# Computational notebook: a nanobody against an ABM domain-containing protein

The target is an ABM domain-containing protein from the Bacteroidota/Chlorobiota group. The binder is a nanobody, and each chain is numbered sequentially as shown.

Target sequence: MSIEYIRFKIGEEHQFNFVQAIREACKIIAAYPECLNYEIIQCEEDTTLFVWRIAWTSTDAHLNGFRKDKIFEPFYQLMQPFISFIQEMNHYNKIV

Starting nanobody, the first template: EVQLVESGGGLVQAGGSLRLSCVASGIGANVNEMAWYRQPPGNERDWVATIIDDTTYYADSVKGRFTVSRDNAKNTLYLQMNSLEPEDTATYYCWDLKRLIWGQGTLVTVSS

Folding the sequences together gives this model.
């Protein structure tokens, strides 16, 4: 199991559209068999900070499965306005 | 470490063509997963096109007019822009999807 961790900094003027896009993008990844679960959370101390956590069966299933599948195009179309706001995008192993 | 440098921008008449280049340099540089974005004057950065390995994607506004391609031997990404319109006036940036880095941008001005 691999946890994808995407940190965004989203200015308030973009947050409505960001949340709308995330909701639709989550429908796409939830339908993909190798996506185990997801959550999107907002920082309480700084409301411009968001984290999208996506659990994949493996890093390979994400990068060589999902990102190369036909369903990636509509996912990318939804998220491309917010790509420039990404501060981190990595895969993590659960240690505890 | 990896740097992206765009070139090929300039002034062109409406209906004309330009070819932009983005050269990736540095240890481990490649152009396998790349995108073009553009920033019109006074506006935010807009997506133009993406290439991931052999698959390409285009924004609706540029489909049929723009073509993304690459030369792996030169670590160079290209954007061929045909049938240019005044609305295509922008600074064009390349973006590395894996490394999350931008180039410096190249200005394209389309006059009517």
């Amino acid at each position: 199991m691999s946890i994808e961790y995407i940190r965004f900094k989203i200015g308030e003027e973009h947050q409505f559209n960001f949340v709308q896009a995330i909701r639709e993008a989550c429908k796409i990844i939830a339908a993909y068999p190798e996506c185990l679960n997801y959550e999107i959370i907002q920082c309480e101390e700084d409301t411009t900070l968001f984290v999208w956590r996506i659990a994949w069966t493996s890093t390979d299933a994400h990068l060589n499965g999902f990102r190369k599948d036909k369903i990636f195009e509509p996912f990318y179309q939804l998220m491309q306005p917010f790509i420039s706001f990404i501060q981190e995008m990595n895969h993590y192993n659960k240690i505890v | 470490e990896v740097q992206l440098v765009e070139s090929g921008g300039g002034l062109v008449q409406a209906g004309g063509s330009l070819r932009l280049s983005c050269v990736a340099s540095g240890i481990g540089a490649n152009v396998n997963e790349m995108a073009w974005y553009r920033q019109p004057p006074g506006n935010e950065r807009d997506w133009v096109a993406t290439i991931i390995d052999d698959t390409t994607y285009y924004a609706d506004s540029v489909k049929g007019r723009f073509t993304v391609s690459r030369d792996n031997a030169k670590n160079t990404l290209y954007l061929q822009m045909n049938s240019l319109e005044p609305e295509d006036t922008a600074t064009y940036y390349c973006w590395d999807l894996k490394r999350l880095i931008w180039g410096q941008g190249t200005l394209v001005t389309v006059s009517s």

The structures and binding outcomes in this document were all computed, not measured.

## 1. Leu100Tyr

The first replacement was Leu100Tyr, in the binder's CDR3. The template had no reliable predicted placement on the target, so no contacts could be assigned to Leu100. The variant's predicted affinity was lower, and the template stayed as it was. Tyr100 had no dependable placement either, so the contacts cannot explain the drop.

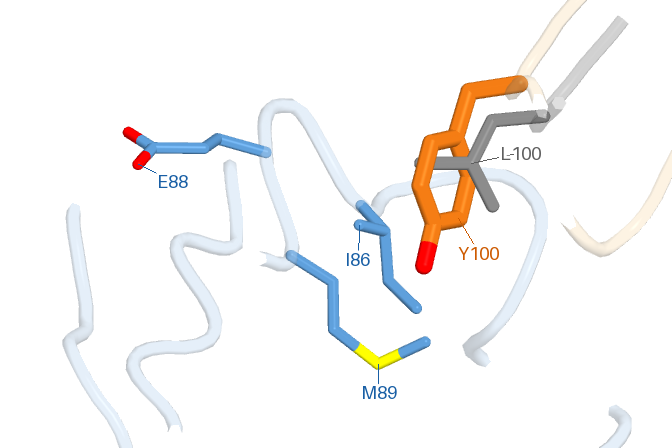
Close-up of Leu100Tyr, with the old side chain in gray, the new one in orange and target residues Ile86, Glu88 and Met89 in blue. In every panel, a dashed line is a polar contact in that particular model; the discussion ignores those that don't recur across predictions.

## 2. Glu33Tyr with Asp53Lys

This variant joined Glu33Tyr in CDR1 to Asp53Lys in CDR2. Neither old residue had contacts that could be trusted, because the template still lacked a firm placement. Together, the replacements gave lower predicted affinity, and the template was kept. No reliable contacts appeared for Tyr33 or Lys53. Two acidic side chains had been lost at once, and their separate effects cannot be told apart.

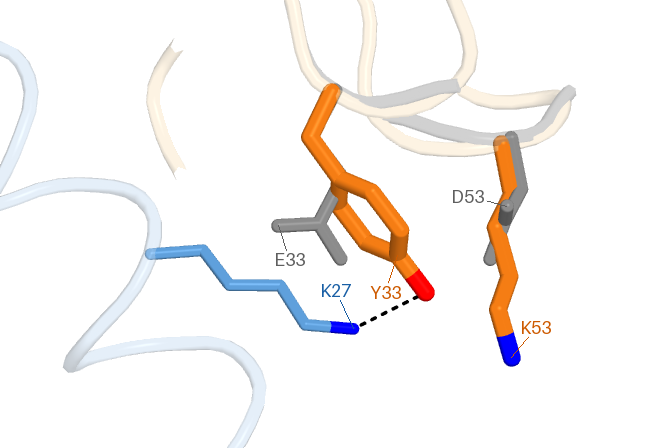
Close-up of Glu33Tyr and Asp53Lys, with the old binder laid onto the new pose and target residue Lys27 drawn.

## 3. Leu100Phe

Position 100 was revisited with Leu100Phe, again starting from a leucine with no dependable contacts. Predicted affinity was higher, and the variant became the new template. Phe100 was now modelled against Ile86, Glu88 and Met89 of the target. An aromatic ring without tyrosine's hydroxyl probably suited this largely nonpolar contact.

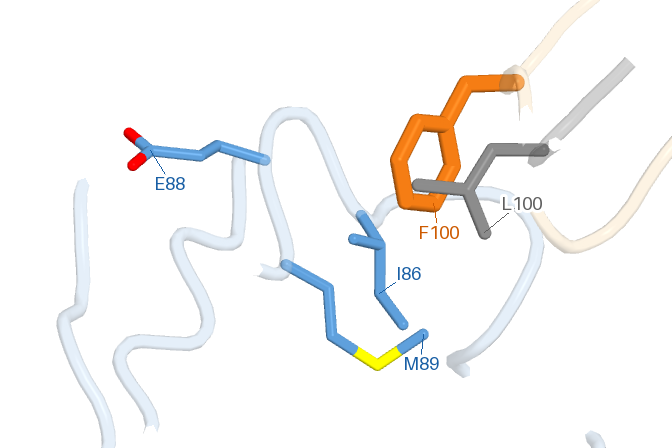
Close-up of Leu100Phe, with target residues Ile86, Glu88 and Met89 drawn.

## 4. Tyr57Phe

Tyr57Phe removed one hydroxyl from CDR2. In the template, Tyr57 lay against Phe72, Glu73 and Tyr76 on a target helix. The variant had lower predicted affinity, so Tyr57 was retained. Phe57 came without a trustworthy placement, which leaves no contacts to explain the loss.

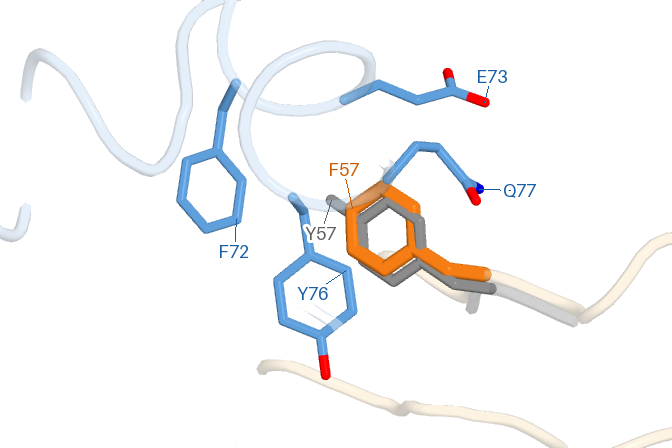
Close-up of Tyr57Phe, with target residues Phe72, Glu73, Tyr76 and Gln77 drawn.

## 5. Asn32Asp with Thr55Asp

Asn32Asp in CDR1 was combined with Thr55Asp in CDR2. Neither Asn32 nor Thr55 had held a steady contact with the target. Predicted affinity fell, and the template did not change. The variant's placement was unreliable, so neither aspartate can be singled out. The pair did add two negative charges, which may have disturbed a surface that includes the acidic Glu73.

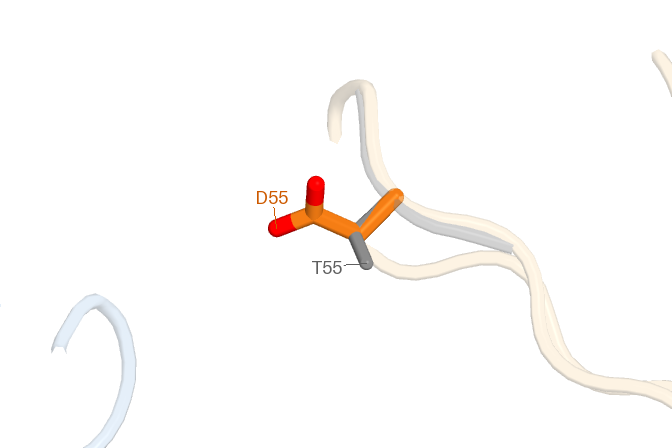
Close-up of Thr55Asp, with the variant laid onto the earlier design's pose and no target residue close enough to be drawn.

## 6. Glu33Gln

Glu33Gln kept the side chain's length but removed its charge. Glu33 had formed a salt bridge with the target's Arg67. The variant's predicted affinity was much lower, and Glu33 stayed in the template. No confident contacts were modelled for Gln33. The likely reason is the lost charge: neutral glutamine cannot form a salt bridge with arginine.

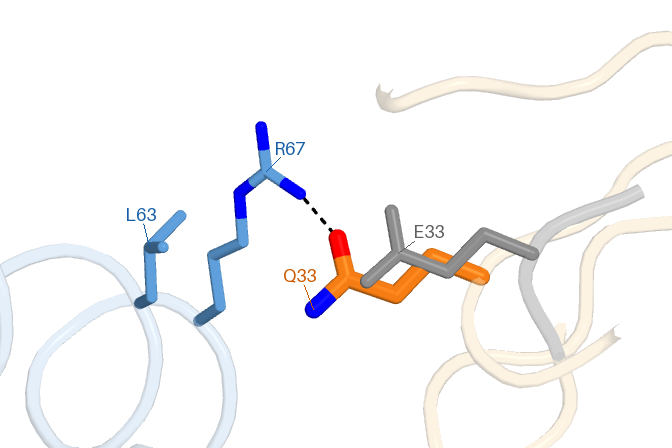
Close-up of Glu33Gln, with target residues Leu63 and Arg67 drawn.

## 7. Ile52Tyr

In CDR2, Ile52Tyr exchanged a compact, greasy side chain for a larger one with a hydroxyl. Ile52 had made only marginal contact with Arg67, Phe72 and Tyr76. Even so, predicted affinity dropped sharply, and the template was left alone. The pose for Tyr52 was not dependable. The added bulk may have been hard to fit there.

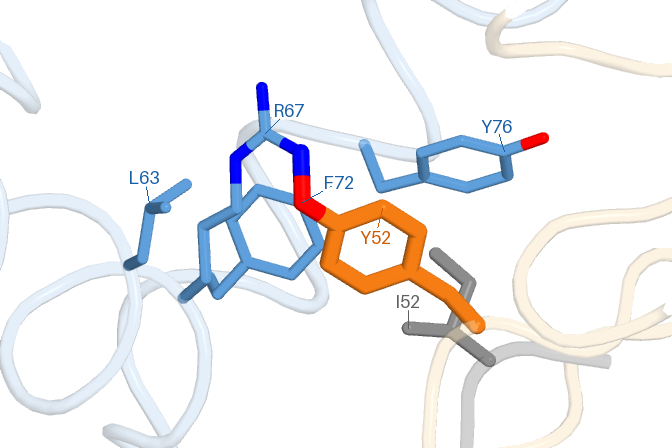
Close-up of Ile52Tyr, with target residues Leu63, Arg67, Phe72 and Tyr76 drawn.

## 8. Thr55His with Tyr57Phe

Here Tyr57Phe returned, this time accompanied by Thr55His. In the template, Thr55 had no lasting contact, while Tyr57 touched Phe72, Glu73 and Tyr76. The pair gave higher predicted affinity and was carried forward as the new template.

The side chain of His55 hydrogen-bonded to the backbone of Arg67 and Asp69 and to Glu73, and it also lay against Phe72 and Glu73. Phe57 kept the old contacts and added Gln77. Elsewhere, the binder's Ile52 gained contact with Phe72, while its Glu44 lost a hydrogen bond to His14 and moved away from the like-charged Glu13. Since Tyr57Phe alone had done worse in the same template, histidine probably mattered, although its effect without Phe57 was not tested.

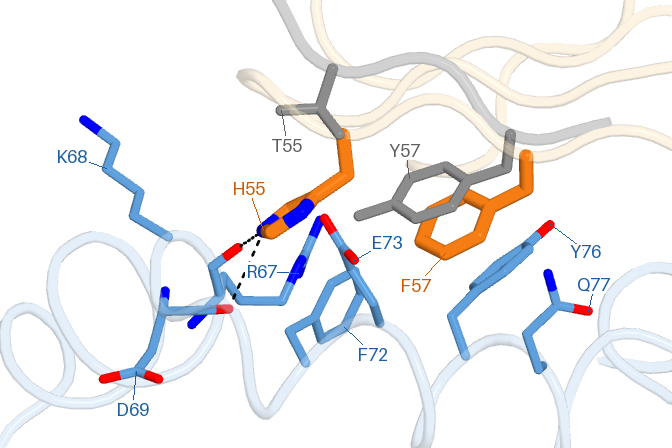
Close-up of Thr55His and Tyr57Phe, with target residues Arg67, Lys68, Asp69, Phe72, Glu73, Tyr76 and Gln77 drawn.

## 9. His55Asp

His55Asp tested the new histidine directly. His55 had been hydrogen-bonded to the backbone of Arg67 and Asp69 and to Glu73, with further contact to Phe72 and Glu73. Predicted affinity was much lower with aspartate, and His55 remained. Asp55 had no reliable contacts. Its negative charge was probably unwelcome near the target's Glu73.

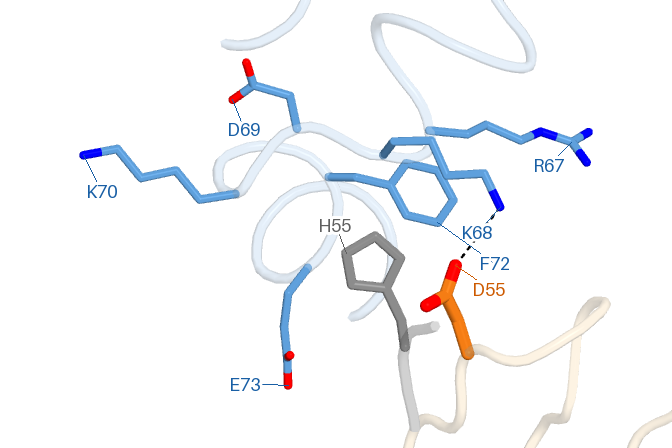
Close-up of His55Asp, with target residues Arg67, Lys68, Asp69, Lys70, Phe72 and Glu73 drawn.

## 10. Glu33Asp with Thr50Trp

Glu33Asp shortened the acid in CDR1, while Thr50Trp put a large ring system into CDR2. The template's Glu33 was salt-bridged to Arg67, and its Thr50 both hydrogen-bonded to Tyr76 and lay against it. The combination had far lower predicted affinity and was not adopted. Neither new residue was placed with confidence. A shorter reach at 33 and extra bulk at 50 could each have contributed, but the pair does not separate them.

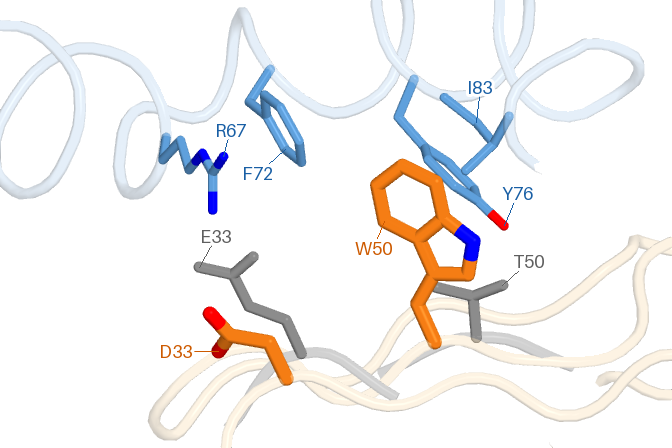
Close-up of Thr50Trp and Glu33Asp, with target residues Arg67, Phe72, Tyr76 and Ile83 drawn.

## 11. Phe57Leu

Phe57Leu replaced an aromatic side chain with a smaller aliphatic one. Phe57 had covered Phe72, Glu73, Tyr76 and Gln77. Predicted affinity was about the same, and the template kept phenylalanine.

Leu57 still met Phe72, Glu73 and Tyr76. Binder residue Trp47 gained contact with Tyr76 and Gln77, and the backbone of Tyr58 formed a hydrogen bond to Gln77. In exchange, Ile52 lost Tyr76, and His55 lost its hydrogen bond and packing with Glu73. These gains and losses may have roughly balanced, with a nonpolar side chain still at 57.

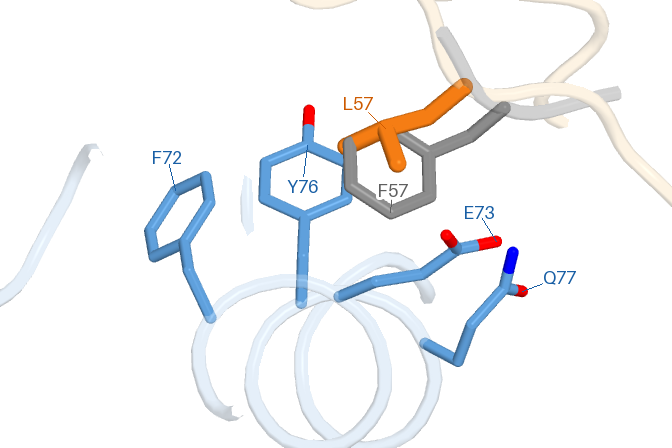
Close-up of Phe57Leu, with target residues Phe72, Glu73, Tyr76 and Gln77 drawn.

## 12. Thr50Lys

Thr50Lys was made alone. Thr50 had a hydrogen bond to the target's Tyr76 and also packed against it. The variant's predicted affinity was much lower, so Thr50 stayed. Lys50 had no dependable contacts. A long, charged side chain was probably a poor substitute for a small, neutral one beside Tyr76.

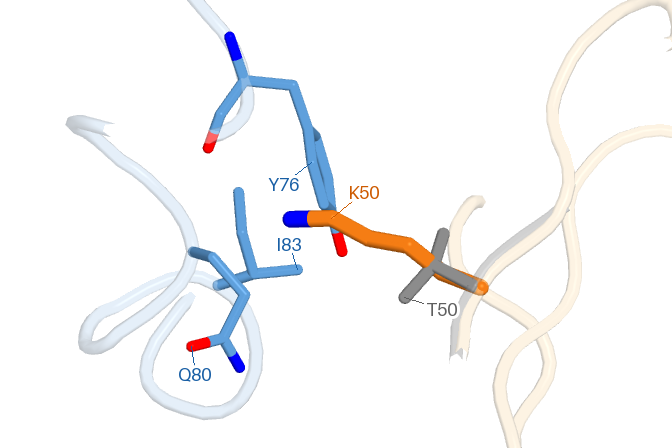
Close-up of Thr50Lys, with the variant laid onto the earlier design's pose and target residues Tyr76, Gln80 and Ile83 drawn.

## 13. Leu97Pro with Phe100Tyr

Two CDR3 positions changed together: Leu97Pro and Phe100Tyr. Leu97 had rested against Ile83, and Phe100 against Ile86, Gln87, Glu88 and Met89. The variant showed a large fall in predicted affinity, and the template was unchanged. No confident contacts remained at either position. Proline may have altered the loop's shape, but the effect cannot be assigned to one replacement.

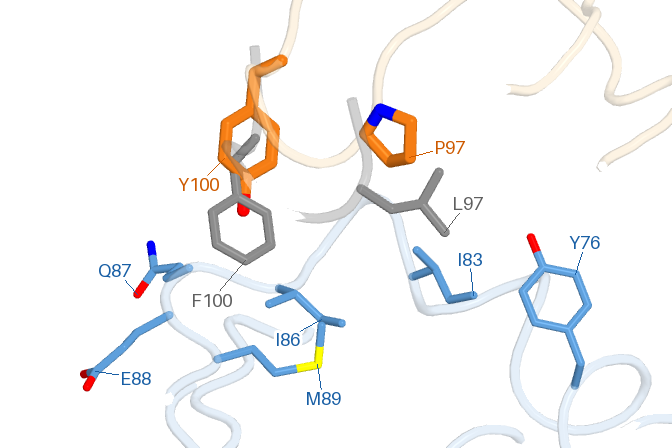
Close-up of Phe100Tyr and Leu97Pro, with target residues Tyr76, Ile83, Ile86, Gln87, Glu88 and Met89 drawn.

## 14. Glu33Asp with Phe57Lys

Glu33Asp appeared again, now with Phe57Lys. The template had the Glu33 salt bridge to Arg67 and Phe57 in contact with Phe72, Glu73, Tyr76 and Gln77. Predicted affinity was far lower, and neither replacement was kept. The model gave no reliable contacts for Asp33 or Lys57. Charge at 57 probably suited the neighboring aromatic residues poorly, though Glu33Asp may have caused part of the loss.

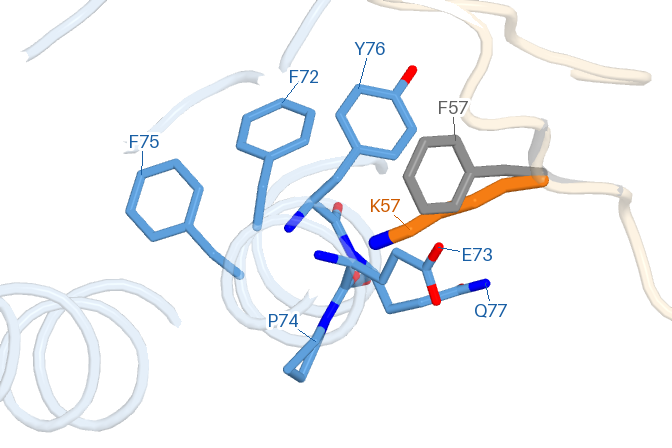
Close-up of Phe57Lys, with the variant laid onto the earlier design's pose and target residues Phe72, Glu73, Pro74, Phe75, Tyr76 and Gln77 drawn.

## 15. Phe100Leu

Phe100Leu restored the starting residue at position 100, now alongside His55 and Phe57. Phe100 had touched Ile86, Gln87, Glu88 and Met89. Predicted affinity was much higher, and this variant became the new template. Leu100 kept Ile86, Gln87 and Glu88 but gave up Met89. The contact list does not explain so large a gain; it shows only that leucine could hold most of the same surface.

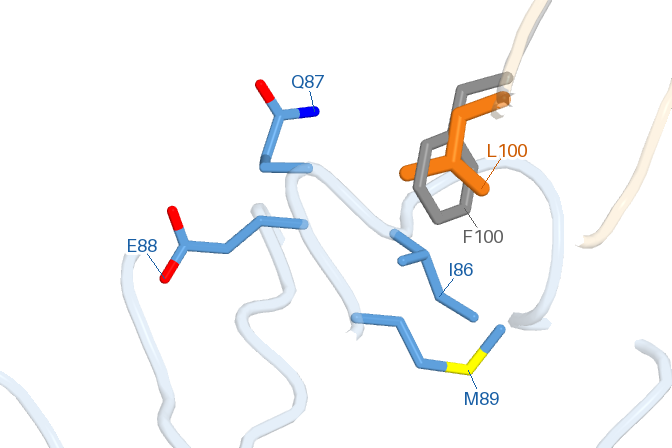
Close-up of Phe100Leu, with target residues Ile86, Gln87, Glu88 and Met89 drawn.

## 16. His55Gly with Arg99Lys

His55Gly removed a side chain from CDR2, and Arg99Lys exchanged one basic residue for another in CDR3. His55 had hydrogen bonds to the backbone of Arg67 and to Glu73, plus contact with Phe72 and Glu73. Arg99 had no steady contact. Predicted affinity was much lower, and the template stood.

Gly55 and Lys99 made no lasting contacts. Trp47 gained Tyr76 and Gln77, and Trp102 gained Ser84, while Asp53 lost Lys68 and Phe57 lost Gln77. Losing the histidine's interactions is the likelier cause, but the paired design leaves some doubt.

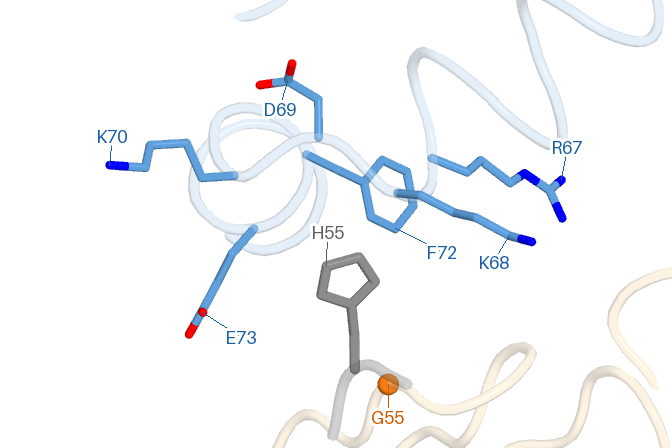
Close-up of His55Gly, with target residues Arg67, Lys68, Asp69, Lys70, Phe72 and Glu73 drawn.

## 17. Phe57Tyr

Phe57Tyr brought back the starting residue at 57. Phe57 had been in contact with Phe72, Glu73, Tyr76 and Gln77. The variant's predicted affinity was far lower, and Phe57 was retained. Tyr57 kept all but Gln77. Around it, Trp47 gained Tyr76 and Trp102 gained Ser84, but Asp53 lost Lys68, and His55 lost both its hydrogen bond to the Arg67 backbone and its contact with Phe72. The added hydroxyl was probably poorly accommodated beside His55.

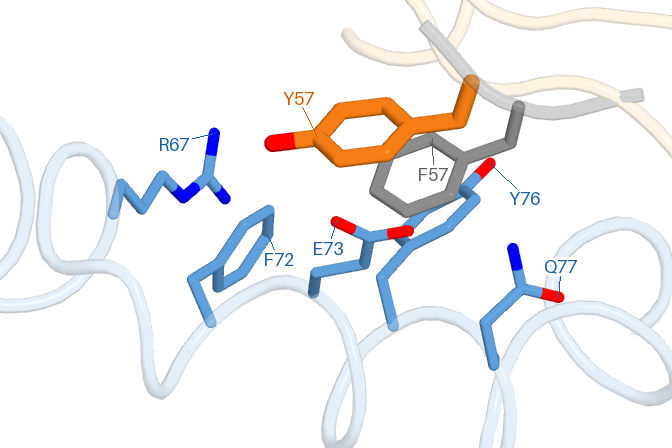
Close-up of Phe57Tyr, with target residues Arg67, Phe72, Glu73, Tyr76 and Gln77 drawn.

## 18. Ile52Trp

Ile52Trp placed a much larger aromatic side chain in CDR2. Ile52 had packed against Phe72 and Tyr76. Predicted affinity fell far below the template's, and isoleucine was kept. Trp52 reached Arg67 as well as Phe72 and Tyr76, yet Asp53 lost Lys68 and Phe57 lost Gln77. The extra bulk probably disturbed its neighbors, at a cost greater than its own added contact.

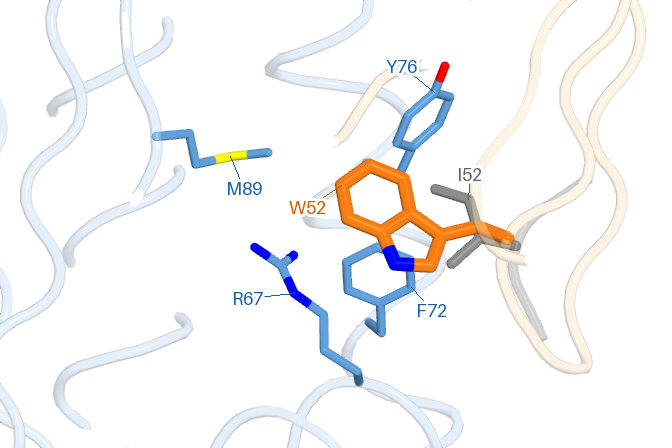
Close-up of Ile52Trp, with target residues Arg67, Phe72, Tyr76 and Met89 drawn.

## Final design

The best design was the template set by Phe100Leu. It differs from the starting nanobody only by Thr55His and Tyr57Phe, and its predicted affinity was much higher than the start's, with a confidently modelled interface.

Final sequence: EVQLVESGGGLVQAGGSLRLSCVASGIGANVNEMAWYRQPPGNERDWVATIIDDHTFYADSVKGRFTVSRDNAKNTLYLQMNSLEPEDTATYYCWDLKRLIWGQGTLVTVSS

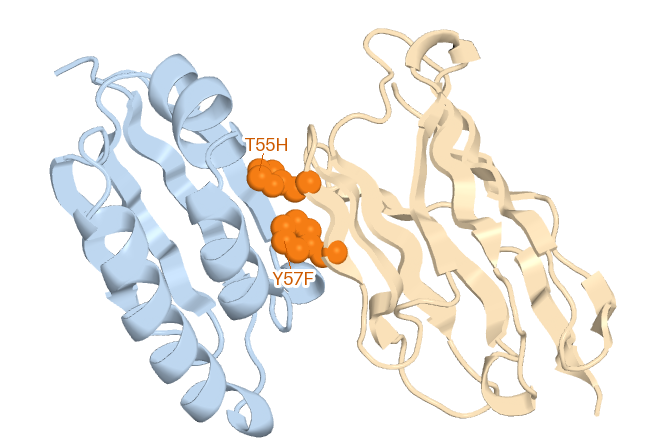
The whole final complex, with the target in pale blue, the binder in pale orange and the side chains that differ from the start as orange spheres.

## What this target wants from a binder

The predictions favor a CDR2 surface that fits closely around Phe72, Glu73 and Tyr76. Position 57 should be nonpolar: phenylalanine and leucine scored alike beside His55, while tyrosine did much worse. Phenylalanine was not favorable before His55 was present, so these two positions are best considered together. At 55, histidine is favored for its bonds to the Arg67 backbone and Glu73; aspartate is best avoided, and glycine probably is too.

Position 52 calls for compact, greasy isoleucine rather than tyrosine or tryptophan. Position 50 favors small, neutral threonine beside Tyr76. Lysine failed there alone, while tryptophan was tested only with another replacement.

In CDR1, the predictions favor glutamate at 33, paired with Arg67. Removing its charge was costly, and aspartate also fared badly, though only in combinations. Asp53, near Lys68, is worth keeping, but its own contribution was not isolated.

CDR3 supplies a greasy patch: Trp95 against Ile83 and Ser84, Leu97 against Ile83, and Leu100 against Ile86, Gln87 and Glu88. Leucine is the predicted choice at 100 in the final setting, although phenylalanine was better in the original one. Tyrosine was unfavorable there alone and in a pair. Proline at 97 is a doubtful choice, having been tried only alongside Tyr100. The broader lesson is that a side chain's value depends on its neighbors, so a rejected residue can merit another test after the surrounding interface changes.